Mutations at the interface of a nanobody designed against an AhpD family protein

The target was an alkylhydroperoxidase AhpD family core domain protein from Desulfitobacteriaceae, and the sequence used may represent a single domain. The site comprised several helical segments and adjoining loops, with both nonpolar and charged side chains.

Target sequence: MPNVELLSEDSVSPEVQEIFAQLKEKHGEIPAPFRAMAHHPKYLKLVLNKMETVMGSDVLDLPTKLAIAFAVSTLNKCDFCISMYAKQLHGVGFTEQQLIEILAVIDFVTAMNHFNNGMLVKPE

The binder was a nanobody (VHH) of 116 residues, with three variable loops, CDR1 to CDR3.

Starting sequence: EVQLQASGGGLVQAGGSLRLSCAASRSIPSPYISGWYRQAPGKQRELVASIWSRNKTYYPDSVKGRFAISRDNAENTVYLQMNSLKPEDTAVYYCNTFTFAFVDFWGQGTQVTVSS

Backbone model:
Amino acid sequence: MPNVELLSEDSVSPEVQEIFAQLKEKHGEIPAPFRAMAHHPKYLKLVLNKMETVMGSDVLDLPTKLAIAFAVSTLNKCDFCISMYAKQLHGVGFTEQQLIEILAVIDFVTAMNHFNNGMLVKPE
Amino acid sequence: EVQLQASGGGLVQAGGSLRLSCAASRSIPSPYISGWYRQAPGKQRELVASIWSRNKTYYPDSVKGRFAISRDNAENTVYLQMNSLKPEDTAVYYCNTFTFAFVDFWGQGTQVTVSS
């Protein structure tokens, strides 16, 4: 059960109604995270703008950004994000073996992080 | 409510061509990744083409050079041009689209049958 009400179009201020209308126009529905964020309209607007800017930019190719997003989501244990980014990685042609290799890199780097932190190894 | 409808399937002889269309019931205003998948009886669904920008596409080796995906945002339509068709291409073809907001839409499939 979410810690805040997932707001619906019928229960929000005119400002949020306008935001929700734009969300439905741009994305077809209002996903639950944004319904929760709608308690703070300014923050919701910032998040929506950031998402479009970051994932819509061509500076890094999309498969690279998706691999990064999948790795971050895995480390933060976000099941929603892990599932969605894995689907999108498949959608741009990643194989199951490639997904496992992403996890193998995460595992190796995380182990080295634990070792260096535990031994207080610093750059010289 | 957005619904995708795949169309353009049918019976075609080997070596022939078909053009599949995937139309949305209304605009999908921020299409992100669009793709075509196929599923033959007893097999898993497989990706056969995807597009995420005007010049960024993916094709598996089994169809590369024969299939071409394109997207017309003005008409909210995704196309799959299939050339040099083989009996192995026989399947139900499905389209999907993702948006940046983690929403994906799937269409009903269209049957493609390639006779030898």

All structures and binding effects reported here were computed, and none was measured. Residues were numbered sequentially along each chain, not by an antibody scheme. In each trial a script mutated the binder, starting from the best design so far, termed the parent. A variant replaced the parent only when predicted to bind better.

Trial 1 introduced p.Phe98Glu + p.Ala101His in CDR3. Phe98 had rested against target Met84, Lys87 and Gln88, and Ala101 against target His27. The predicted effect on binding, judged against the parent, was a reduction. The variant could not be placed reliably on the target. Loss of the aromatic ring or crowding by histidine could each have contributed.

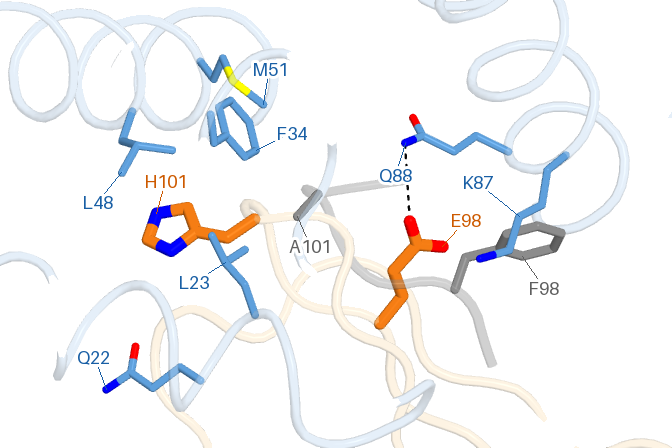
The mutations p.Phe98Glu + p.Ala101His with target residues including Met51, Lys87 and Gln88; old side chains are gray, new ones orange and target residues blue. Each close-up shows one of several predicted models, with close polar atoms joined by dashes; some don't hold up in repeat predictions, and the text doesn't count them.

Trial 2 combined p.Ser50Arg + p.Phe100Ser. Ser50, in CDR2, had formed a hydrogen bond to the backbone of target Gly91, while Phe100, in CDR3, had covered target Met55 and Gly56. The pair was predicted to make a far looser binder than the parent. No dependable pose emerged. Arginine may have been too large for the serine's position, although the lost ring could also have mattered.

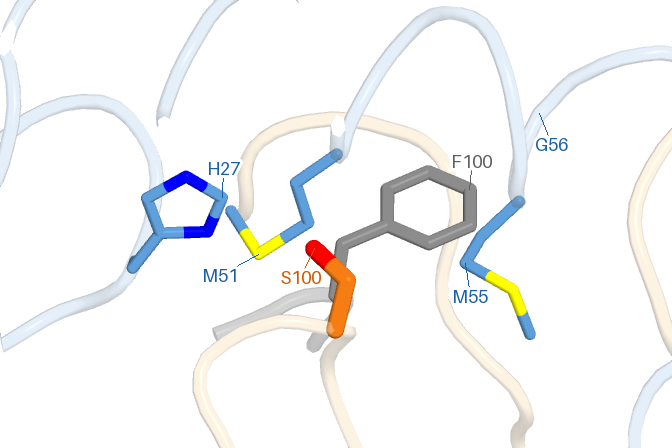
The mutation p.Phe100Ser near target Met55 and Gly56, with the variant laid onto the earlier design's pose.

Trial 3 tested p.Phe98Asp alone, replacing the ring that lay against target Met84, Lys87 and Gln88. The model suggested lower affinity than before. The binding arrangement was again uncertain. A short carboxylate was presumably a poor substitute for a broad nonpolar face, even with a lysine nearby, which would also fit the result with glutamate.

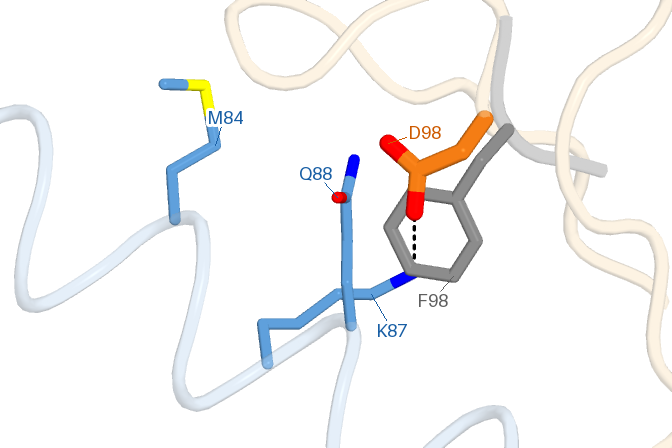
The mutation p.Phe98Asp with target Met84, Lys87 and Gln88.

Trial 4 made p.Ile33Val + p.Asp104Lys. Ile33, in CDR1, had contacted target Leu62, Gln88 and Val92, whereas Asp104, in CDR3, had only grazed target Met84. With both in place, the binder was predicted to underperform the parent. Its position on the target was unresolved. Valine may have underfilled a nonpolar patch, or the new lysine may have been repelled by target Lys87.

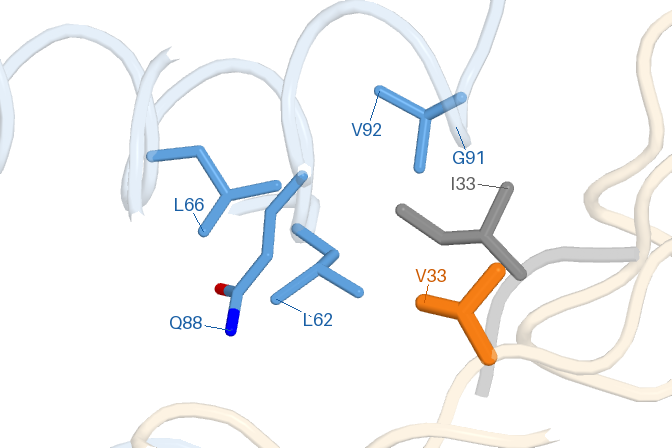
The mutation p.Ile33Val with target Leu62, Gln88 and Val92.

Trial 5 paired p.Ser50Arg + p.Thr99Glu, altering the serine bonded to target Gly91 and a CDR3 threonine that leaned on target His27. Predicted binding fell sharply. No credible complex was obtained. A second large loss with Arg50 cast suspicion on that residue, though the glutamate's share remained unknown.

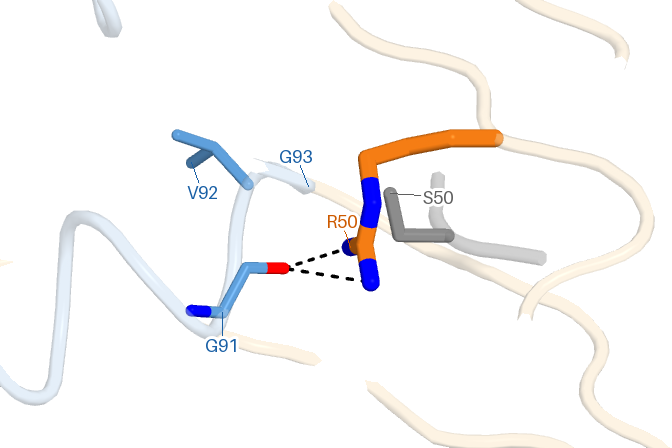
The mutation p.Ser50Arg with target Gly91, Val92 and Gly93.

Trial 6 introduced p.Tyr32Phe + p.Phe105Met. Tyr32, in CDR1, had lain against target Met55, Leu62 and Gln88, and Phe105, in CDR3, had brushed target His27 and Gly28. The calculation indicated that binding would probably be unaffected. Phe32 kept all three partners, Met105 lightly touched His27, and binder Thr99 and Val103 gained contacts with that histidine. The ring at position 32 thus seemed to matter more than its hydroxyl.

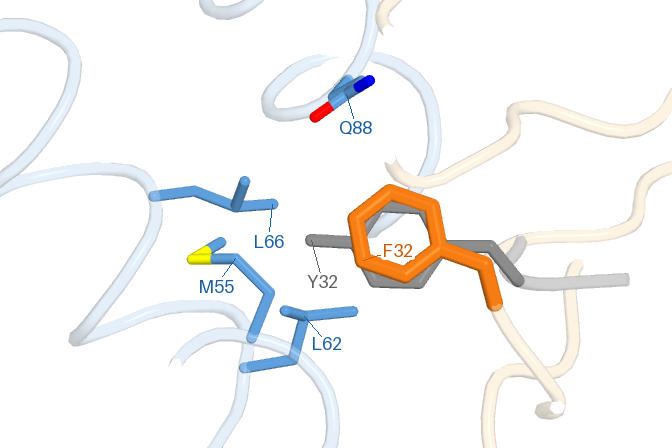
The mutation p.Tyr32Phe with target Met55, Leu62 and Gln88.

Trial 7 tested p.Pro29Ile in CDR1, where the proline had touched target Glu25 and Lys26. The predicted effect was an improvement, and the variant became the parent. Ile29 itself made no persistent target contact. Elsewhere, binder Ser53 gained a hydrogen bond to target Asp58 and Phe105 settled against target His27, while Tyr32 lost target Met55. The benefit was probably indirect, perhaps because removing proline's backbone constraint let the loop adjust.

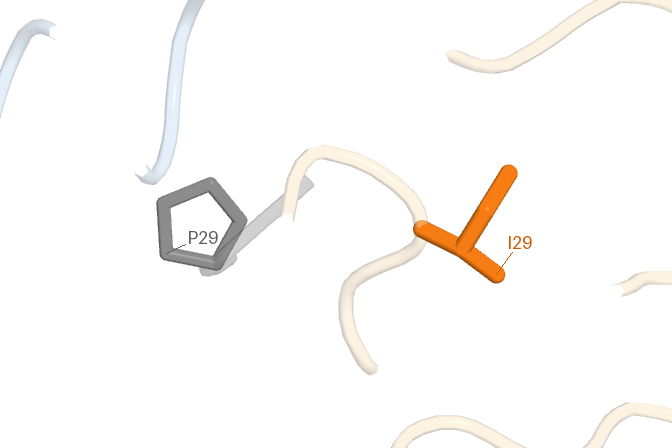
The mutation p.Pro29Ile, with the old binder laid onto the new pose and no target residue close enough to be drawn.

Trial 8 combined p.Ser50Arg + p.Phe105Pro. Ser50 had retained its bond to target Gly91, and Phe105 had rested on target His27. The computed result was a much looser binder than the parent. The pose could not be established. Proline may have distorted CDR3, but Arg50 had now accompanied a large loss alongside three different mutations.

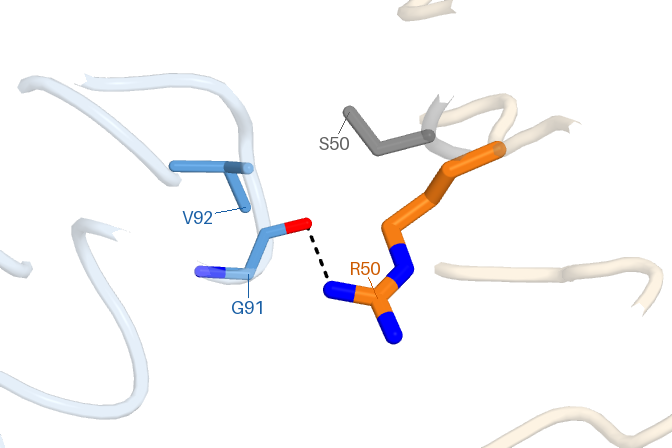
The mutation p.Ser50Arg with target Gly91 and Val92.

Trial 9 made p.Ser27Tyr + p.Ser50Asn. Binder Ser27, in CDR1, had touched and hydrogen bonded to target Glu25, and Ser50 had bonded to target Gly91. The model put affinity far below its previous level. It offered no trustworthy pose. Even asparagine may have been too bulky so close to the target backbone, although tyrosine could equally have disrupted the Glu25 contact.

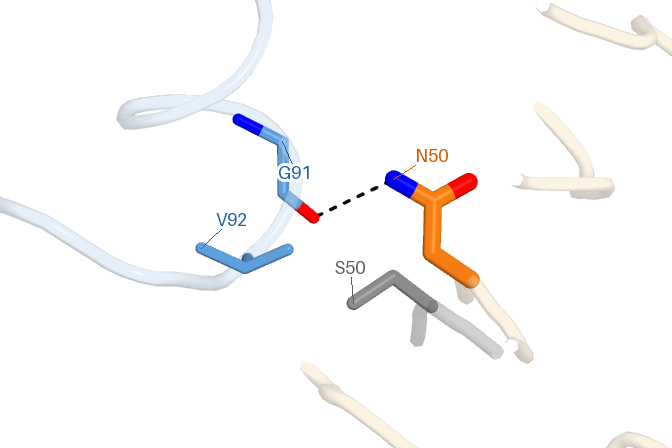
The mutation p.Ser50Asn with target Gly91 and Val92.

Trial 10 tested p.Phe100Arg, at a ring that had spanned target Met51, Met55 and Gly56. In the prediction, the variant appeared to match the parent, which was retained. Arg100 still lay along both methionines and formed a salt bridge with target Glu52. Its long aliphatic stem and charged tip plausibly compensated for the ring.

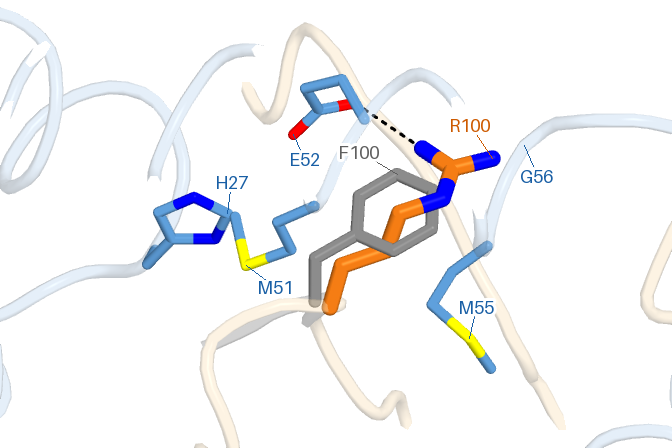
The mutation p.Phe100Arg with target Met51, Glu52, Met55 and Gly56.

Trial 11 introduced p.Ile33Leu + p.Phe102Gly. Ile33 had contacted target Leu62, Gln88, Gly91 and Val92, and Phe102, in CDR3, had contacted target Phe80 and Met84. Predicted binding went up, and both mutations were carried forward. Leu33 kept all those partners except Leu62, while Gly102 only skimmed target Met84 and Gln88. Binder Arg26 reached target Glu25, Tyr32 regained target Met55, and Trp52 bonded to target Asp61, although Ala101 lost target Pro31. Removing a bulky ring or reshaping residue 33 may have improved the overall seating, but neither was tested alone.

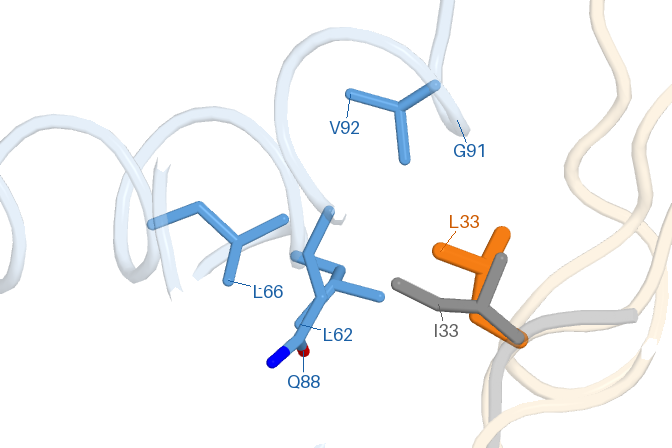
The mutation p.Ile33Leu with target Leu62, Gln88, Gly91 and Val92.

Trial 12 paired p.Tyr58Phe + p.Asp104Glu. Tyr58, in CDR2, had covered target Val92 and Gly93, and Asp104 had scarcely reached target Lys87. The calculation indicated that binding would probably be improved, making this variant the parent. Phe58 preserved the ring's contacts, Glu104 formed a salt bridge with Lys87, and binder Ser27 gained packing and a hydrogen bond with target Glu25. Glutamate's extra methylene offered a plausible explanation, though a contribution from Phe58 could not be excluded.

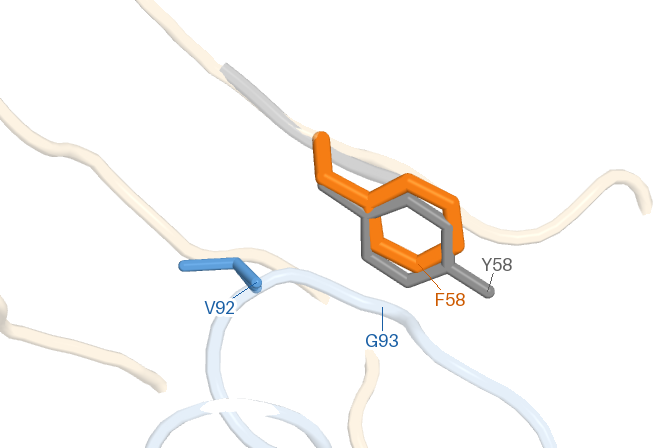
The mutation p.Tyr58Phe with target Val92 and Gly93.

Trial 13 combined p.Arg54Lys + p.Phe100Arg. Arg54, in CDR2, had lacked a stable target contact, and Phe100 had rested on target Met55 and Gly56. The predicted effect relative to the parent was neutral. Lys54 likewise found no partner, while Arg100 touched Gly56 and paired with target Glu52. Binder Lys56 gained contact with target Asp61, and Ser53 lost its bond to target Asp58. These exchanges apparently balanced.

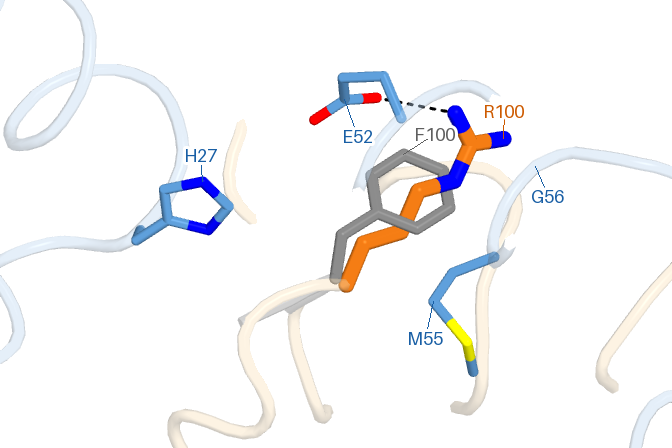
The mutation p.Phe100Arg with target His27, Glu52, Met55 and Gly56.

Trial 14 made p.Ile28Val + p.Val103Gly. Ile28, in CDR1, had touched target His27, and Val103, in CDR3, target Glu29. The binder was predicted to be neither tighter nor looser than the parent. Val28 kept its contact, but Gly103 retained little of Glu29. Binder Phe100 additionally reached target His27 and Met51, while the Ser53 bond to target Asp58 disappeared. Side-chain bulk at these two positions seemed to contribute little.

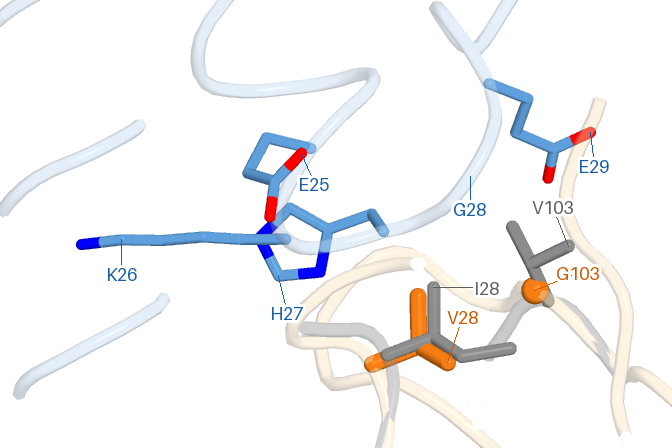
The mutations p.Ile28Val + p.Val103Gly with target Glu25 through Glu29.

Trial 15 applied p.Phe100Arg alone to the current parent, whose ring lay on target Met55 and Gly56. The model left affinity about where it had been. Arg100 kept both contacts and bridged to target Glu52, while binder Lys56 again met target Asp61 and Ser53 lost target Asp58. The added salt bridge appeared to bring no net advantage.

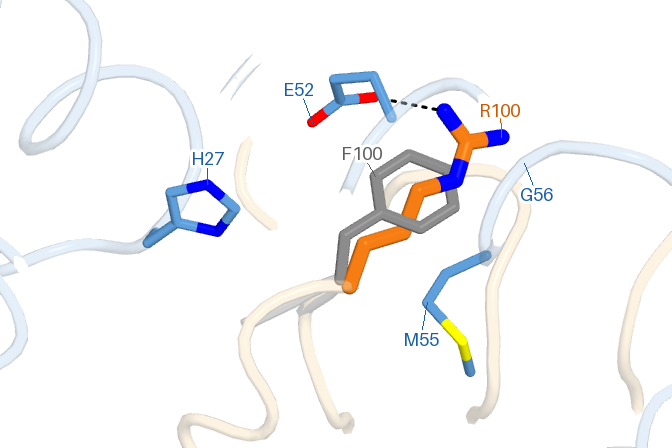
The mutation p.Phe100Arg with target His27, Glu52, Met55 and Gly56.

Trial 16 introduced p.Leu33Val + p.Phe58Tyr. Leu33 had contacted target Gln88, Gly91 and Val92, and Phe58 target Val92 and Gly93. The variant was predicted to underperform the parent by a wide margin. Val33 reached only Val92, whereas Tyr58 kept both partners. Binder Ser27 lost its hold on target Glu25, although Val103 gained target His27. As in trial 4, valine was plausibly too short, but the restored hydroxyl at position 58 might have added to the loss.

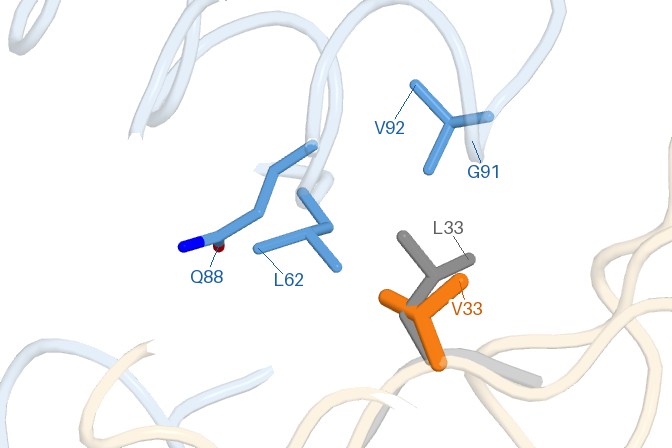
The mutation p.Leu33Val with target Leu62, Gln88, Gly91 and Val92.

Trial 17 paired p.Phe58Lys + p.Thr99Tyr. Phe58 had covered target Val92 and Gly93, and Thr99 had both touched and hydrogen bonded to target His27. Computed binding dropped steeply. Lys58 made only marginal contact with Val92, and Tyr99 had no consistent partner. Binder Ala101 gained target Phe34, but Ser27 again detached from target Glu25. Lysine probably could not replace a flat nonpolar surface, and tyrosine may have been too large to engage the histidine.

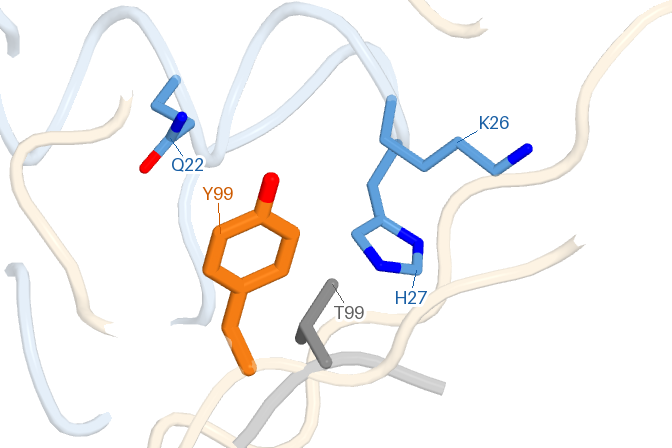
The mutation p.Thr99Tyr with target Gln22, Lys26 and His27.

Trial 18 combined p.Lys56Tyr + p.Ala101Val. Lys56, in CDR2, had formed a salt bridge with target Asp61, and Ala101 had sat against target His27 and Met51. The calculation indicated that binding would probably be compromised. Tyr56 merely brushed target Asp58, while Val101 kept its partners and added target Phe34. Binder Phe100 gained target Glu52, and Ser27 lost target Glu25. The extra packing seemingly failed to offset the lost polar contacts, or the larger valine displaced the binder.

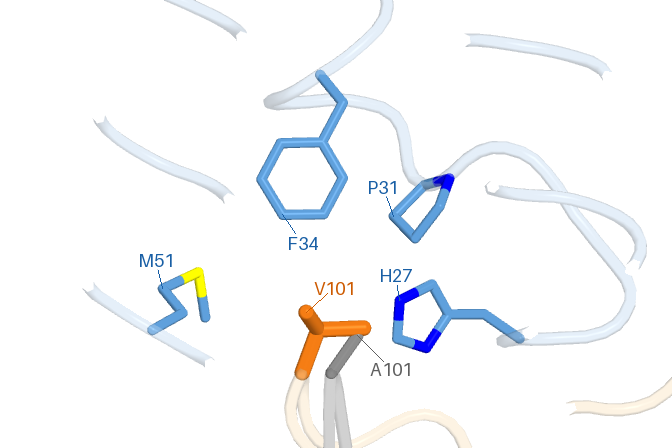
The mutation p.Ala101Val with target His27, Pro31, Phe34 and Met51.

Trial 19 made p.Tyr32His + p.Thr99Ser. Tyr32 had lain against target Met55, Leu62 and Gln88, hydrogen bonding to the glutamine, and Thr99 had engaged target His27. The predicted effect was a reduction in binding. His32 retained only Leu62, whereas Ser99 preserved both the packing and the hydrogen bond with His27. Binder Ser27 lost its hydrogen bonds to target Glu25. The smaller, more polar ring at position 32 was the likelier cause, though it was not isolated.

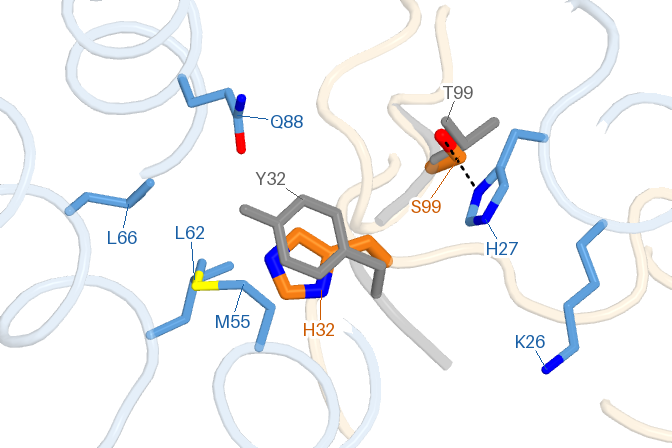
The mutations p.Tyr32His + p.Thr99Ser with target His27, Met55, Leu62 and Gln88.

The best design overall was that of trial 12, carrying p.Pro29Ile + p.Ile33Leu + p.Tyr58Phe + p.Phe102Gly + p.Asp104Glu. It was predicted to bind far better than the starting nanobody, with moderate confidence in the modelled interface.

Final sequence: EVQLQASGGGLVQAGGSLRLSCAASRSIISPYLSGWYRQAPGKQRELVASIWSRNKTFYPDSVKGRFAISRDNAENTVYLQMNSLKPEDTAVYYCNTFTFAGVEFWGQGTQVTVSS

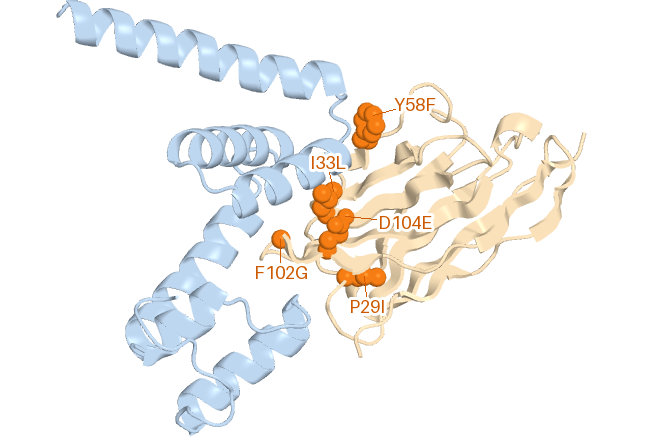
The whole final complex, with the target in pale blue, the binder in pale orange and side chains that differ from the start as orange spheres.

The predictions favored a largely nonpolar cover over target Met55, Leu62 and the stretch from Lys87 to Gly93. On the binder, this meant a six-membered aromatic ring at position 32, leucine at 33, and phenylalanine at 58 and 98. Trp52, never varied, lay on target Leu62, Pro63 and Val92. The favored polar contacts joined binder Ser50 to the target Gly91 backbone, Thr99 to target His27, Ser27 to target Glu25, Lys56 to target Asp61 and Glu104 to target Lys87. Isoleucine was preferred to proline at 29, and position 102 needed no ring. Position 100 accepted phenylalanine or arginine, and smaller residues were tolerated at 28 and 103.

The predictions disfavored an acidic residue at 98, larger side chains at 50, 99 or 101, valine at 33, histidine at 32, tyrosine at 56 and lysine at 58 or 104. Of these, only aspartate at 98 was tested alone, so the others remained inferences from paired mutations.